Designing a minibinder against a bacterial Panacea domain protein

The target is a bacterial antitoxin SocA-like Panacea domain-containing protein, possibly just one domain of it.

Target sequence: MIVPVDKIKAILLYISNNTNTKYLGKIKLMKLFYFLDFEYVKNYGIPVTFDTYYHLEKGPIPSYIMNLVNDINDDGQNEMLIDTVKFCKPPGTKRMVQTLPVRQFTKKDEEILLESELKILKDVCKRFYNTKTDEIVEISHKEAPWLETKDFQPIPYSLAGKMKNSKFTEEEIKISVNITS

Starting binder, 74 residues: MIDELIEKQRELGAPERMLNRLKEYYDEGDLDMLEIMFLYILIYLKADYKKKTGKDFPQEIVDELIKMYKEVIS

In silico complex, binder last:
Amino acid sequence: MIVPVDKIKAILLYISNNTNTKYLGKIKLMKLFYFLDFEYVKNYGIPVTFDTYYHLEKGPIPSYIMNLVNDINDDGQNEMLIDTVKFCKPPGTKRMVQTLPVRQFTKKDEEILLESELKILKDVCKRFYNTKTDEIVEISHKEAPWLETKDFQPIPYSLAGKMKNSKFTEEEIKISVNITS
Amino acid sequence: MIDELIEKQRELGAPERMLNRLKEYYDEGDLDMLEIMFLYILIYLKADYKKKTGKDFPQEIVDELIKMYKEVIS
């Protein structure tokens, strides 16, 4: 149901090359996926990743993608993402781990995404380029997907229909997501 | 208590690798990763129960686990 891992990698690579990595800890990274998916649902009636989102204190979190970025082997490396990003703690600070790209986003990576998907991804990265983790979390707390769900419960994509400027109703989104699942 | 939560999760079938990671986050005081790891264990337990029994994981047990988790972080 979730898209192939290569698509997740392309999105990760884009985000890490196109937001200020000073602020790009894992929590902000999860919020950027939330905004990508739910903004895409608002405009196109289906998500980009098809991950399952959950309601947490720090906002909506995509469960598969969360697991993927946290999958550290015995040597402390993320083997699945070694060609995409690395998670580094800045020296001499107690600040959060930063998500750093290992390479540039290329035309080959771009071909993995639809033009519409890349457009929303670009908009999300521009909007939140310098946004701190606490700020993006607070923005997510004011949106229907988080407000209409309870702690540790899944967040249906249909709740994008209650978000500001959605082009689709909840019922329309339920149908379109069910057909494409 | 973190140990009581961990023992309950173990009884329900959570892998030791996940429980050890949860304990590490708790011991480090990393509440953000603790919450995420608790969620991951909950997702695992629901999927494992569904795979083994064909039935949905009981909501009352989910509620109990969340209550225990909230006591741990209070």

The site includes target K26, S63, M66, N67 and N70 in helices, Y54 and I61 in strands, and L56, E57, K58, R95, D151 and F152 in loops. The binder faces it with helices 3 and 4. All structures and binding effects here are predictions from computer models, not measurements. Each variant is built on, and compared with, the best design so far, called the working design.

1. What does M to E at position 33 do, where the binder's helix 3 methionine only grazes target N70? Result: The modelled interface improves, and this becomes the working design. E33 forms a salt bridge with target K26, while binder Y40 trades its hydrogen bond to N67 for bonds to the backbone of target M66 and N67. A polar side chain may suit this edge better than a poorly packed methionine, with or without the salt bridge.

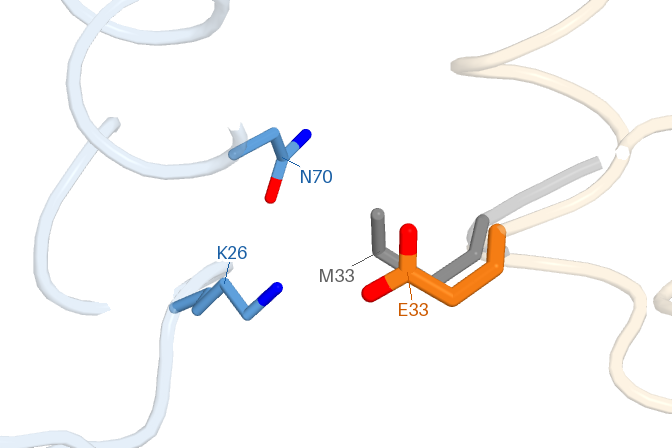
M to E at position 33 near K26 and N70, with the old side chain gray, the new one orange and target residues blue. These views use one predicted model apiece and draw its polar contacts as dashes; the text follows the consensus of the predictions, so the two can differ.

2. Binder L39, in helix 3, packs against target Y54, L56 and F152. What follows from L to Q at position 39? Result: The modelled interface deteriorates sharply, and L39 stays. The variant has no reliable binding pose. A polar amide is probably costly to bury among these hydrophobic side chains.

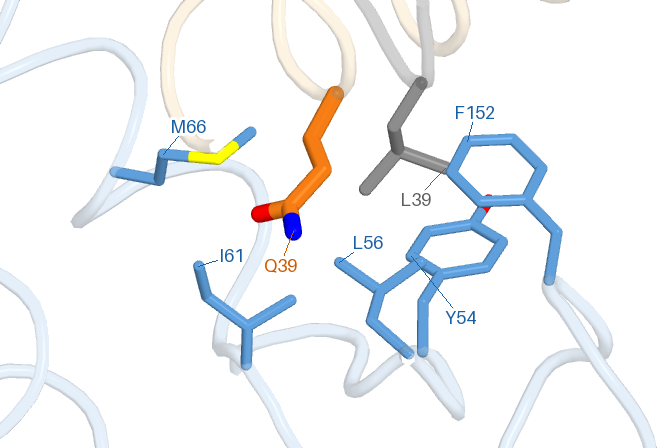
L to Q at position 39, with target Y54, L56, I61, M66 and F152.

3. How does F to L at position 38 fare, where the helix 3 ring rests on target F152? Result: It is expected to reduce affinity greatly and is dropped. L38 still touches F152, but the binder loses E33's salt bridge and Y40's contacts with target M66. The smaller side chain may support F152 less well and let the helix shift.

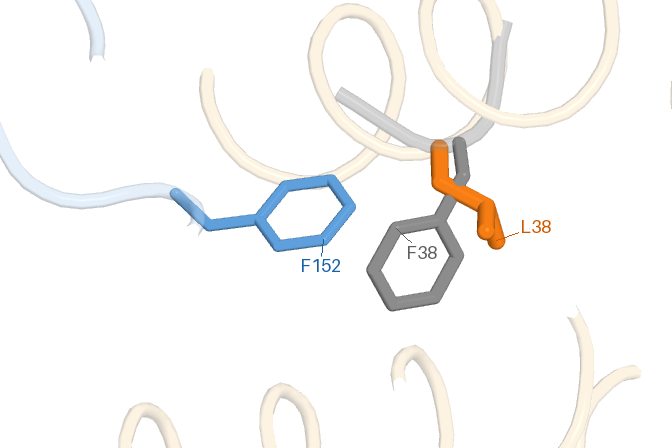
F to L at position 38, beside target F152.

4. Binder K23, in helix 2, has no consistent target contact. Does K to R at position 23 matter? Result: The modelled interface is about as good as before, so K23 remains. R23 also stays clear of the target. E33's salt bridge disappears at no evident cost, suggesting that it is dispensable.

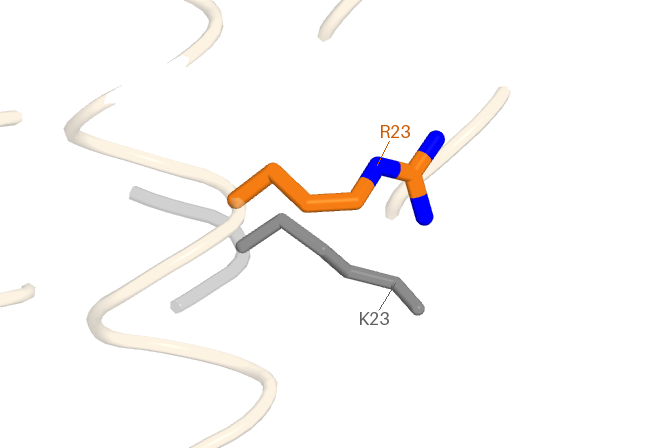
K to R at position 23, with no target residue near enough to draw.

5. What about D to P at position 32, L to V at position 42 and I to T at position 66 together? In helix 3, D32 forms a salt bridge with target K58 and L42 brushes F152; in helix 4, I66 packs against F152. Result: A large deterioration of the modelled interface rules the set out. No dependable pose emerges. Proline removes a charge and restricts the backbone, while valine and threonine offer less hydrophobic surface, but their effects cannot be separated.

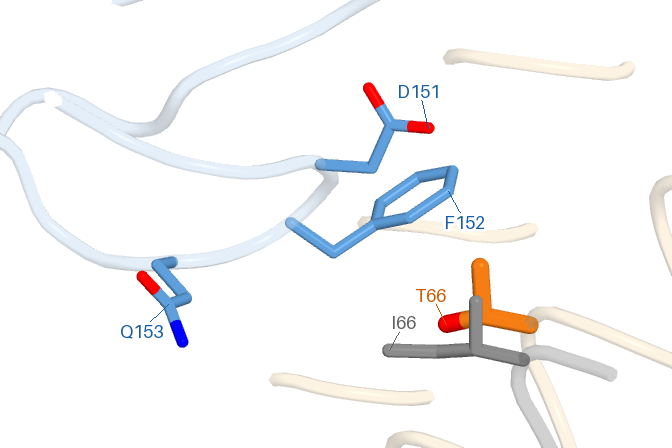
I to T at position 66, with target D151, F152 and Q153.

6. What comes of E to Q at position 35, I to A at position 36 and L to R at position 39, all in helix 3? E35 lies against target L56, E57 and F152 and hydrogen-bonds to E57's backbone; I36 touches I61 and M66; L39 meets Y54, L56 and F152. Result: These mutations are expected to reduce affinity severely and are discarded. The binder's placement becomes uncertain. Burying a charge at 39 is a plausible cause, though the other changes may contribute.

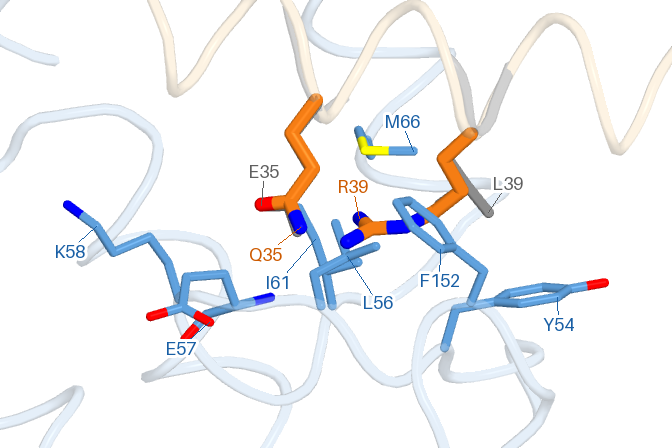
L to R at position 39 and E to Q at position 35, overlaid on the working design's pose near target Y54, L56, E57 and F152.

7. How does helix 3 take E to Y at position 33, Y to F at position 40 and L to R at position 42? E33 pairs with target K26, Y40 packs on M66 and N67 and hydrogen-bonds to their backbone and to N70, and L42 skims F152. Result: The modelled interface deteriorates greatly, and the working design stands. No trustworthy pose is found. Bulk at 33 or charge near F152 could be responsible, but no mutation is isolated here.

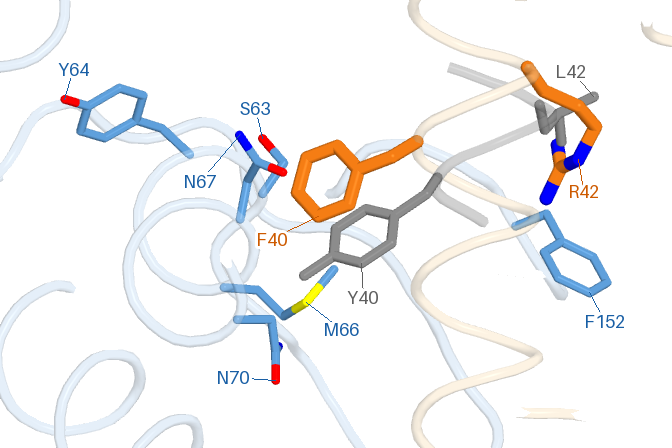
Y to F at position 40 and L to R at position 42, with target M66, N67, N70 and F152.

8. What does E to N at position 33 do to a residue that forms a salt bridge with target K26? Result: Predicted affinity is essentially unchanged, and E33 is retained. N33 makes no lasting target contact. The earlier gain may therefore owe more to replacing methionine with a polar residue than to pairing charges.

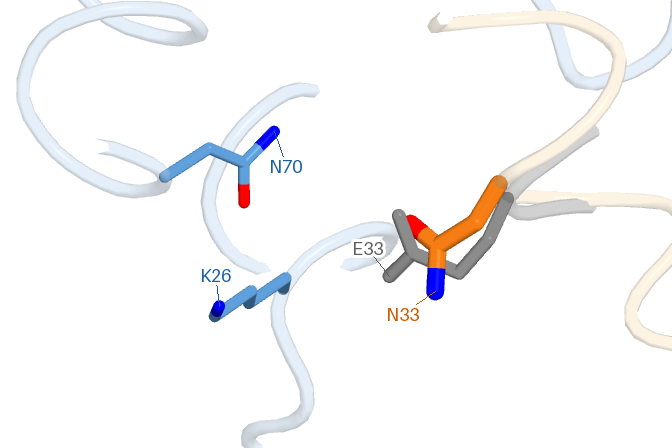
E to N at position 33, near target K26 and N70.

9. What happens with Y to F at position 40 alone, where tyrosine packs on target M66 and N67 and hydrogen-bonds to their backbone and to N70? Result: The mutation is expected to enhance affinity and joins the working design. F40 keeps the packing without the hydrogen bonds, which perhaps did not repay the cost of taking the hydroxyl out of water. By itself, this mutation cannot explain variant 7.

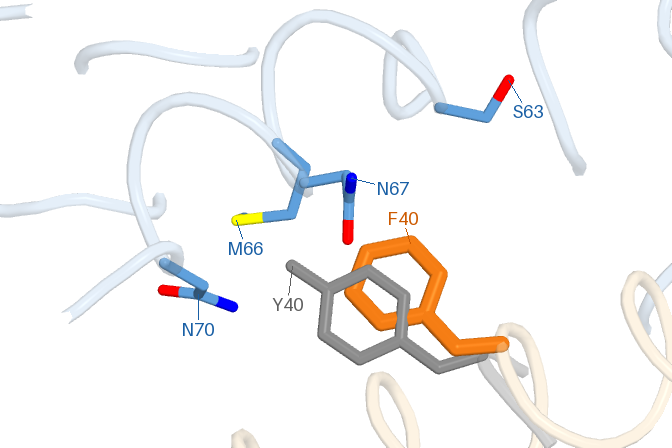
Y to F at position 40, with target S63, M66, N67 and N70.

10. What is the effect of D to Y at position 32, L to F at position 39 and K to R at position 70? Binder D32 pairs with target K58, L39 sits against Y54, L56 and F152, and K70 in helix 4 forms a salt bridge with D151. Result: The modelled interface deteriorates heavily, so none is adopted. Y32 packs on target I27, K58 and M66, and F39 additionally reaches S63, but R70 hardly meets D151. The salt bridges from 32, 33 and 70 are gone. Lost charge pairing and crowding at 39 are both possible causes.

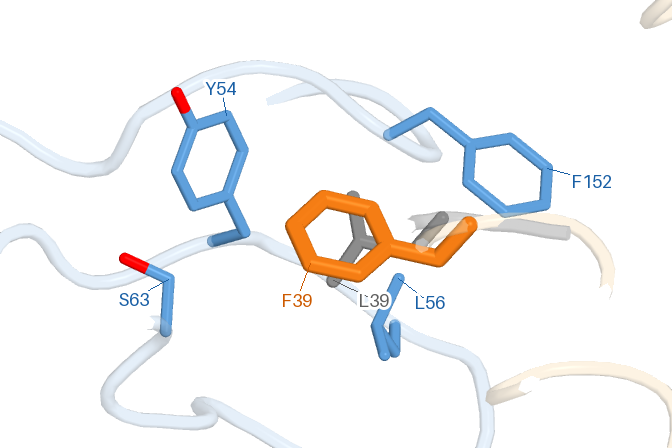
L to F at position 39, with target Y54, L56, S63 and F152.

11. Where do D to K at position 32, E to L at position 35 and F to Y at position 38 lead? D32 pairs with target K58, and F38 rests on F152. E35 packs on L56, E57 and F152 and bonds to E57's backbone, though close to its negative charge. Result: The trio is expected to reduce affinity drastically and is set aside. The model cannot place the binder with confidence. K32 may repel K58, and L35 cannot make the side-chain hydrogen bond, but the blame cannot be assigned.

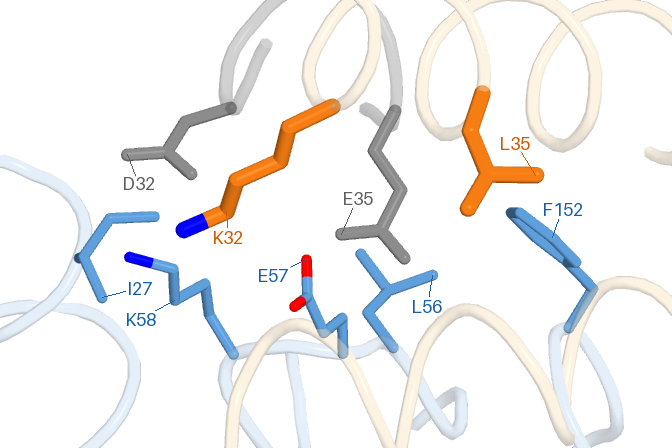
E to L at position 35 and D to K at position 32, overlaid on the working design's pose near target L56, E57, K58 and F152.

12. Binder F40 lies against target M66 and N67. How does F to I at position 40 compare? Result: The modelled interface deteriorates, and F40 stays. I40 touches N67 but no longer M66. The shorter, branched side chain seems to lose packing without offering a polar interaction in return.

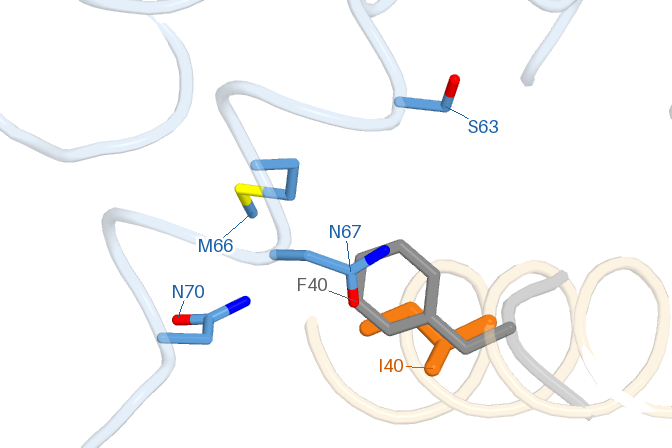
F to I at position 40, with target S63, M66, N67 and N70.

13. What follows from K to R at position 8, L to F at position 34 and F to E at position 40? K8 in helix 1 and L34 in helix 3 have no regular target contact, while F40 packs on M66 and N67. Result: The modelled interface improves, and all three mutations enter the working design. E40 hydrogen-bonds to target N70, and binder D30, in a loop, gains packing and a salt bridge with R95. R8 and F34 remain off the interface. Glutamate may suit the asparagine-lined surface, but indirect effects from the other two could matter as well.

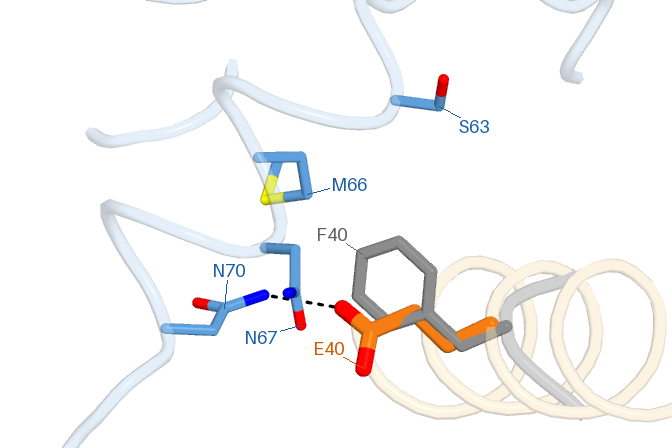
F to E at position 40, with target S63, M66, N67 and N70.

14. What do R to E at position 21, Y to R at position 69 and K to G at position 70 bring? R21 in helix 2 grazes target N70; in helix 4, Y69 packs on F152 and K70 pairs with D151. Result: The combination is expected to reduce affinity and is not kept. R69 takes over the D151 salt bridge and still touches F152, but E21 and G70 make no stable contact, and binder E35 loses hold of L56 and E57. Glycine may loosen the helix, although its share is unknown.

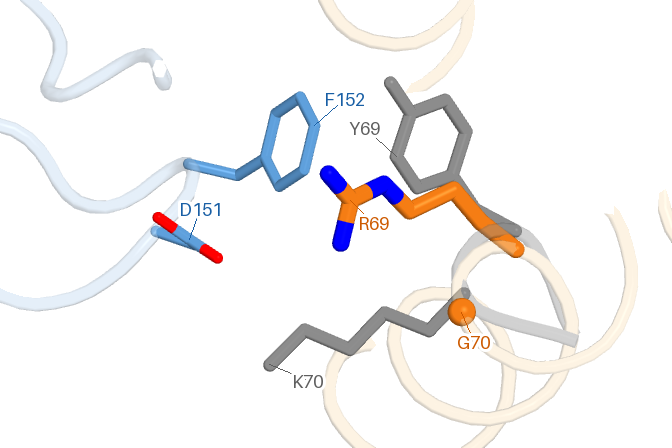
Y to R at position 69 and K to G at position 70, with target D151 and F152.

15. Binder E28, in helix 2, has no persistent target contact. What does E to F at position 28 change? Result: The modelled interface holds roughly level, and E28 remains. The ring finds no partner either. D30's salt bridge with target R95 is lost, so it too appears optional.

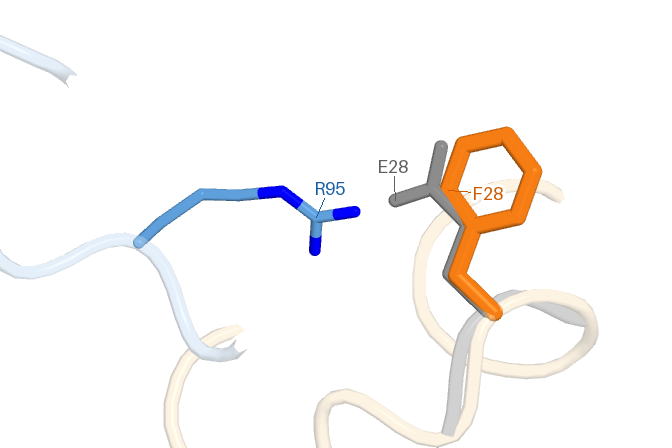
E to F at position 28, near target R95.

16. How does I to F at position 66 fare, where the helix 4 isoleucine packs against target F152? Result: A steep reduction in affinity is expected, so I66 stays. F66 touches D151 and F152, and binder L39 reaches target M66. However, K70 loses its packing and salt bridge with D151, and D30 its packing on R95. The ring may crowd the loop and displace K70.

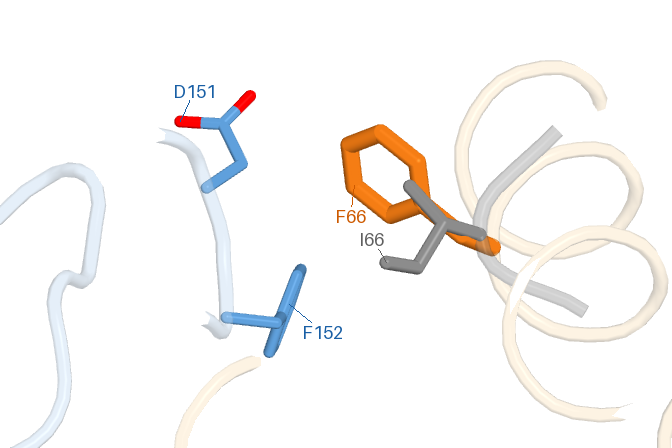
I to F at position 66, with target D151, F152 and Q153.

17. What happens with L to W at position 39, in the patch formed by target Y54, L56 and F152? Result: The modelled interface deteriorates markedly, and leucine is retained. W39 keeps those neighbors and extends to I61, S63 and M66, while binder I36 loses I61. Tryptophan probably overfills the space, so broader contact gives a poorer fit.

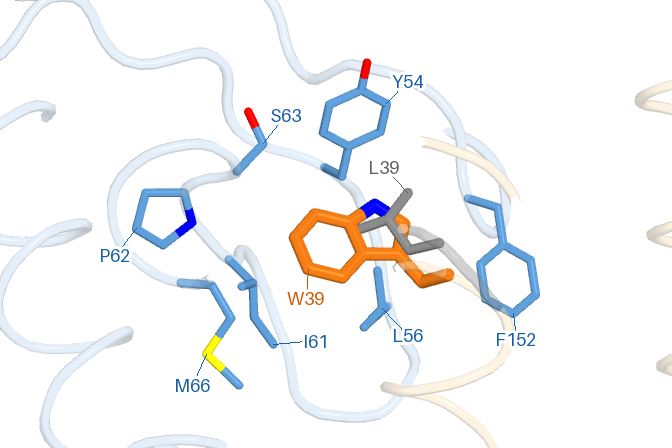
L to W at position 39, with target Y54, L56, I61, S63, M66 and F152.

The best design overall is variant 13, with a confidently modelled interface and a large expected gain in affinity over the start. It carries K to R at position 8, M to E at position 33, L to F at position 34 and Y to E at position 40.

Final sequence: MIDELIERQRELGAPERMLNRLKEYYDEGDLDEFEIMFLEILIYLKADYKKKTGKDFPQEIVDELIKMYKEVIS

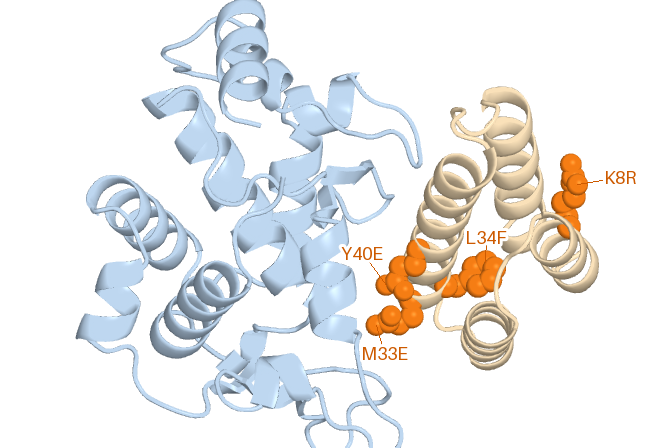
The final complex, with the target pale blue, the binder pale orange and side chains that differ from the start as orange spheres.

The predictions favor a closely fitted hydrophobic center: binder L39 against target Y54, L56 and F152, with F38 and I66 also on F152. Leucine outperforms both a polar and a bulkier replacement at 39, the ring is preferred at 38, and isoleucine beats phenylalanine at 66. Binder I36, I43 and Y69 extend this packing, though none is tested alone.

Around that center, the models favor polar partners: E35 at the backbone of target E57, D32 beside K58 and K70 with D151, each changed only in combinations. Position 33 accepts glutamate or asparagine. Position 40 does better with phenylalanine than with tyrosine or isoleucine, and holds glutamate in the best combination. The predictions argue against burying polar groups at 39, shrinking 38, enlarging 39 or 66, and treating every added contact as a gain.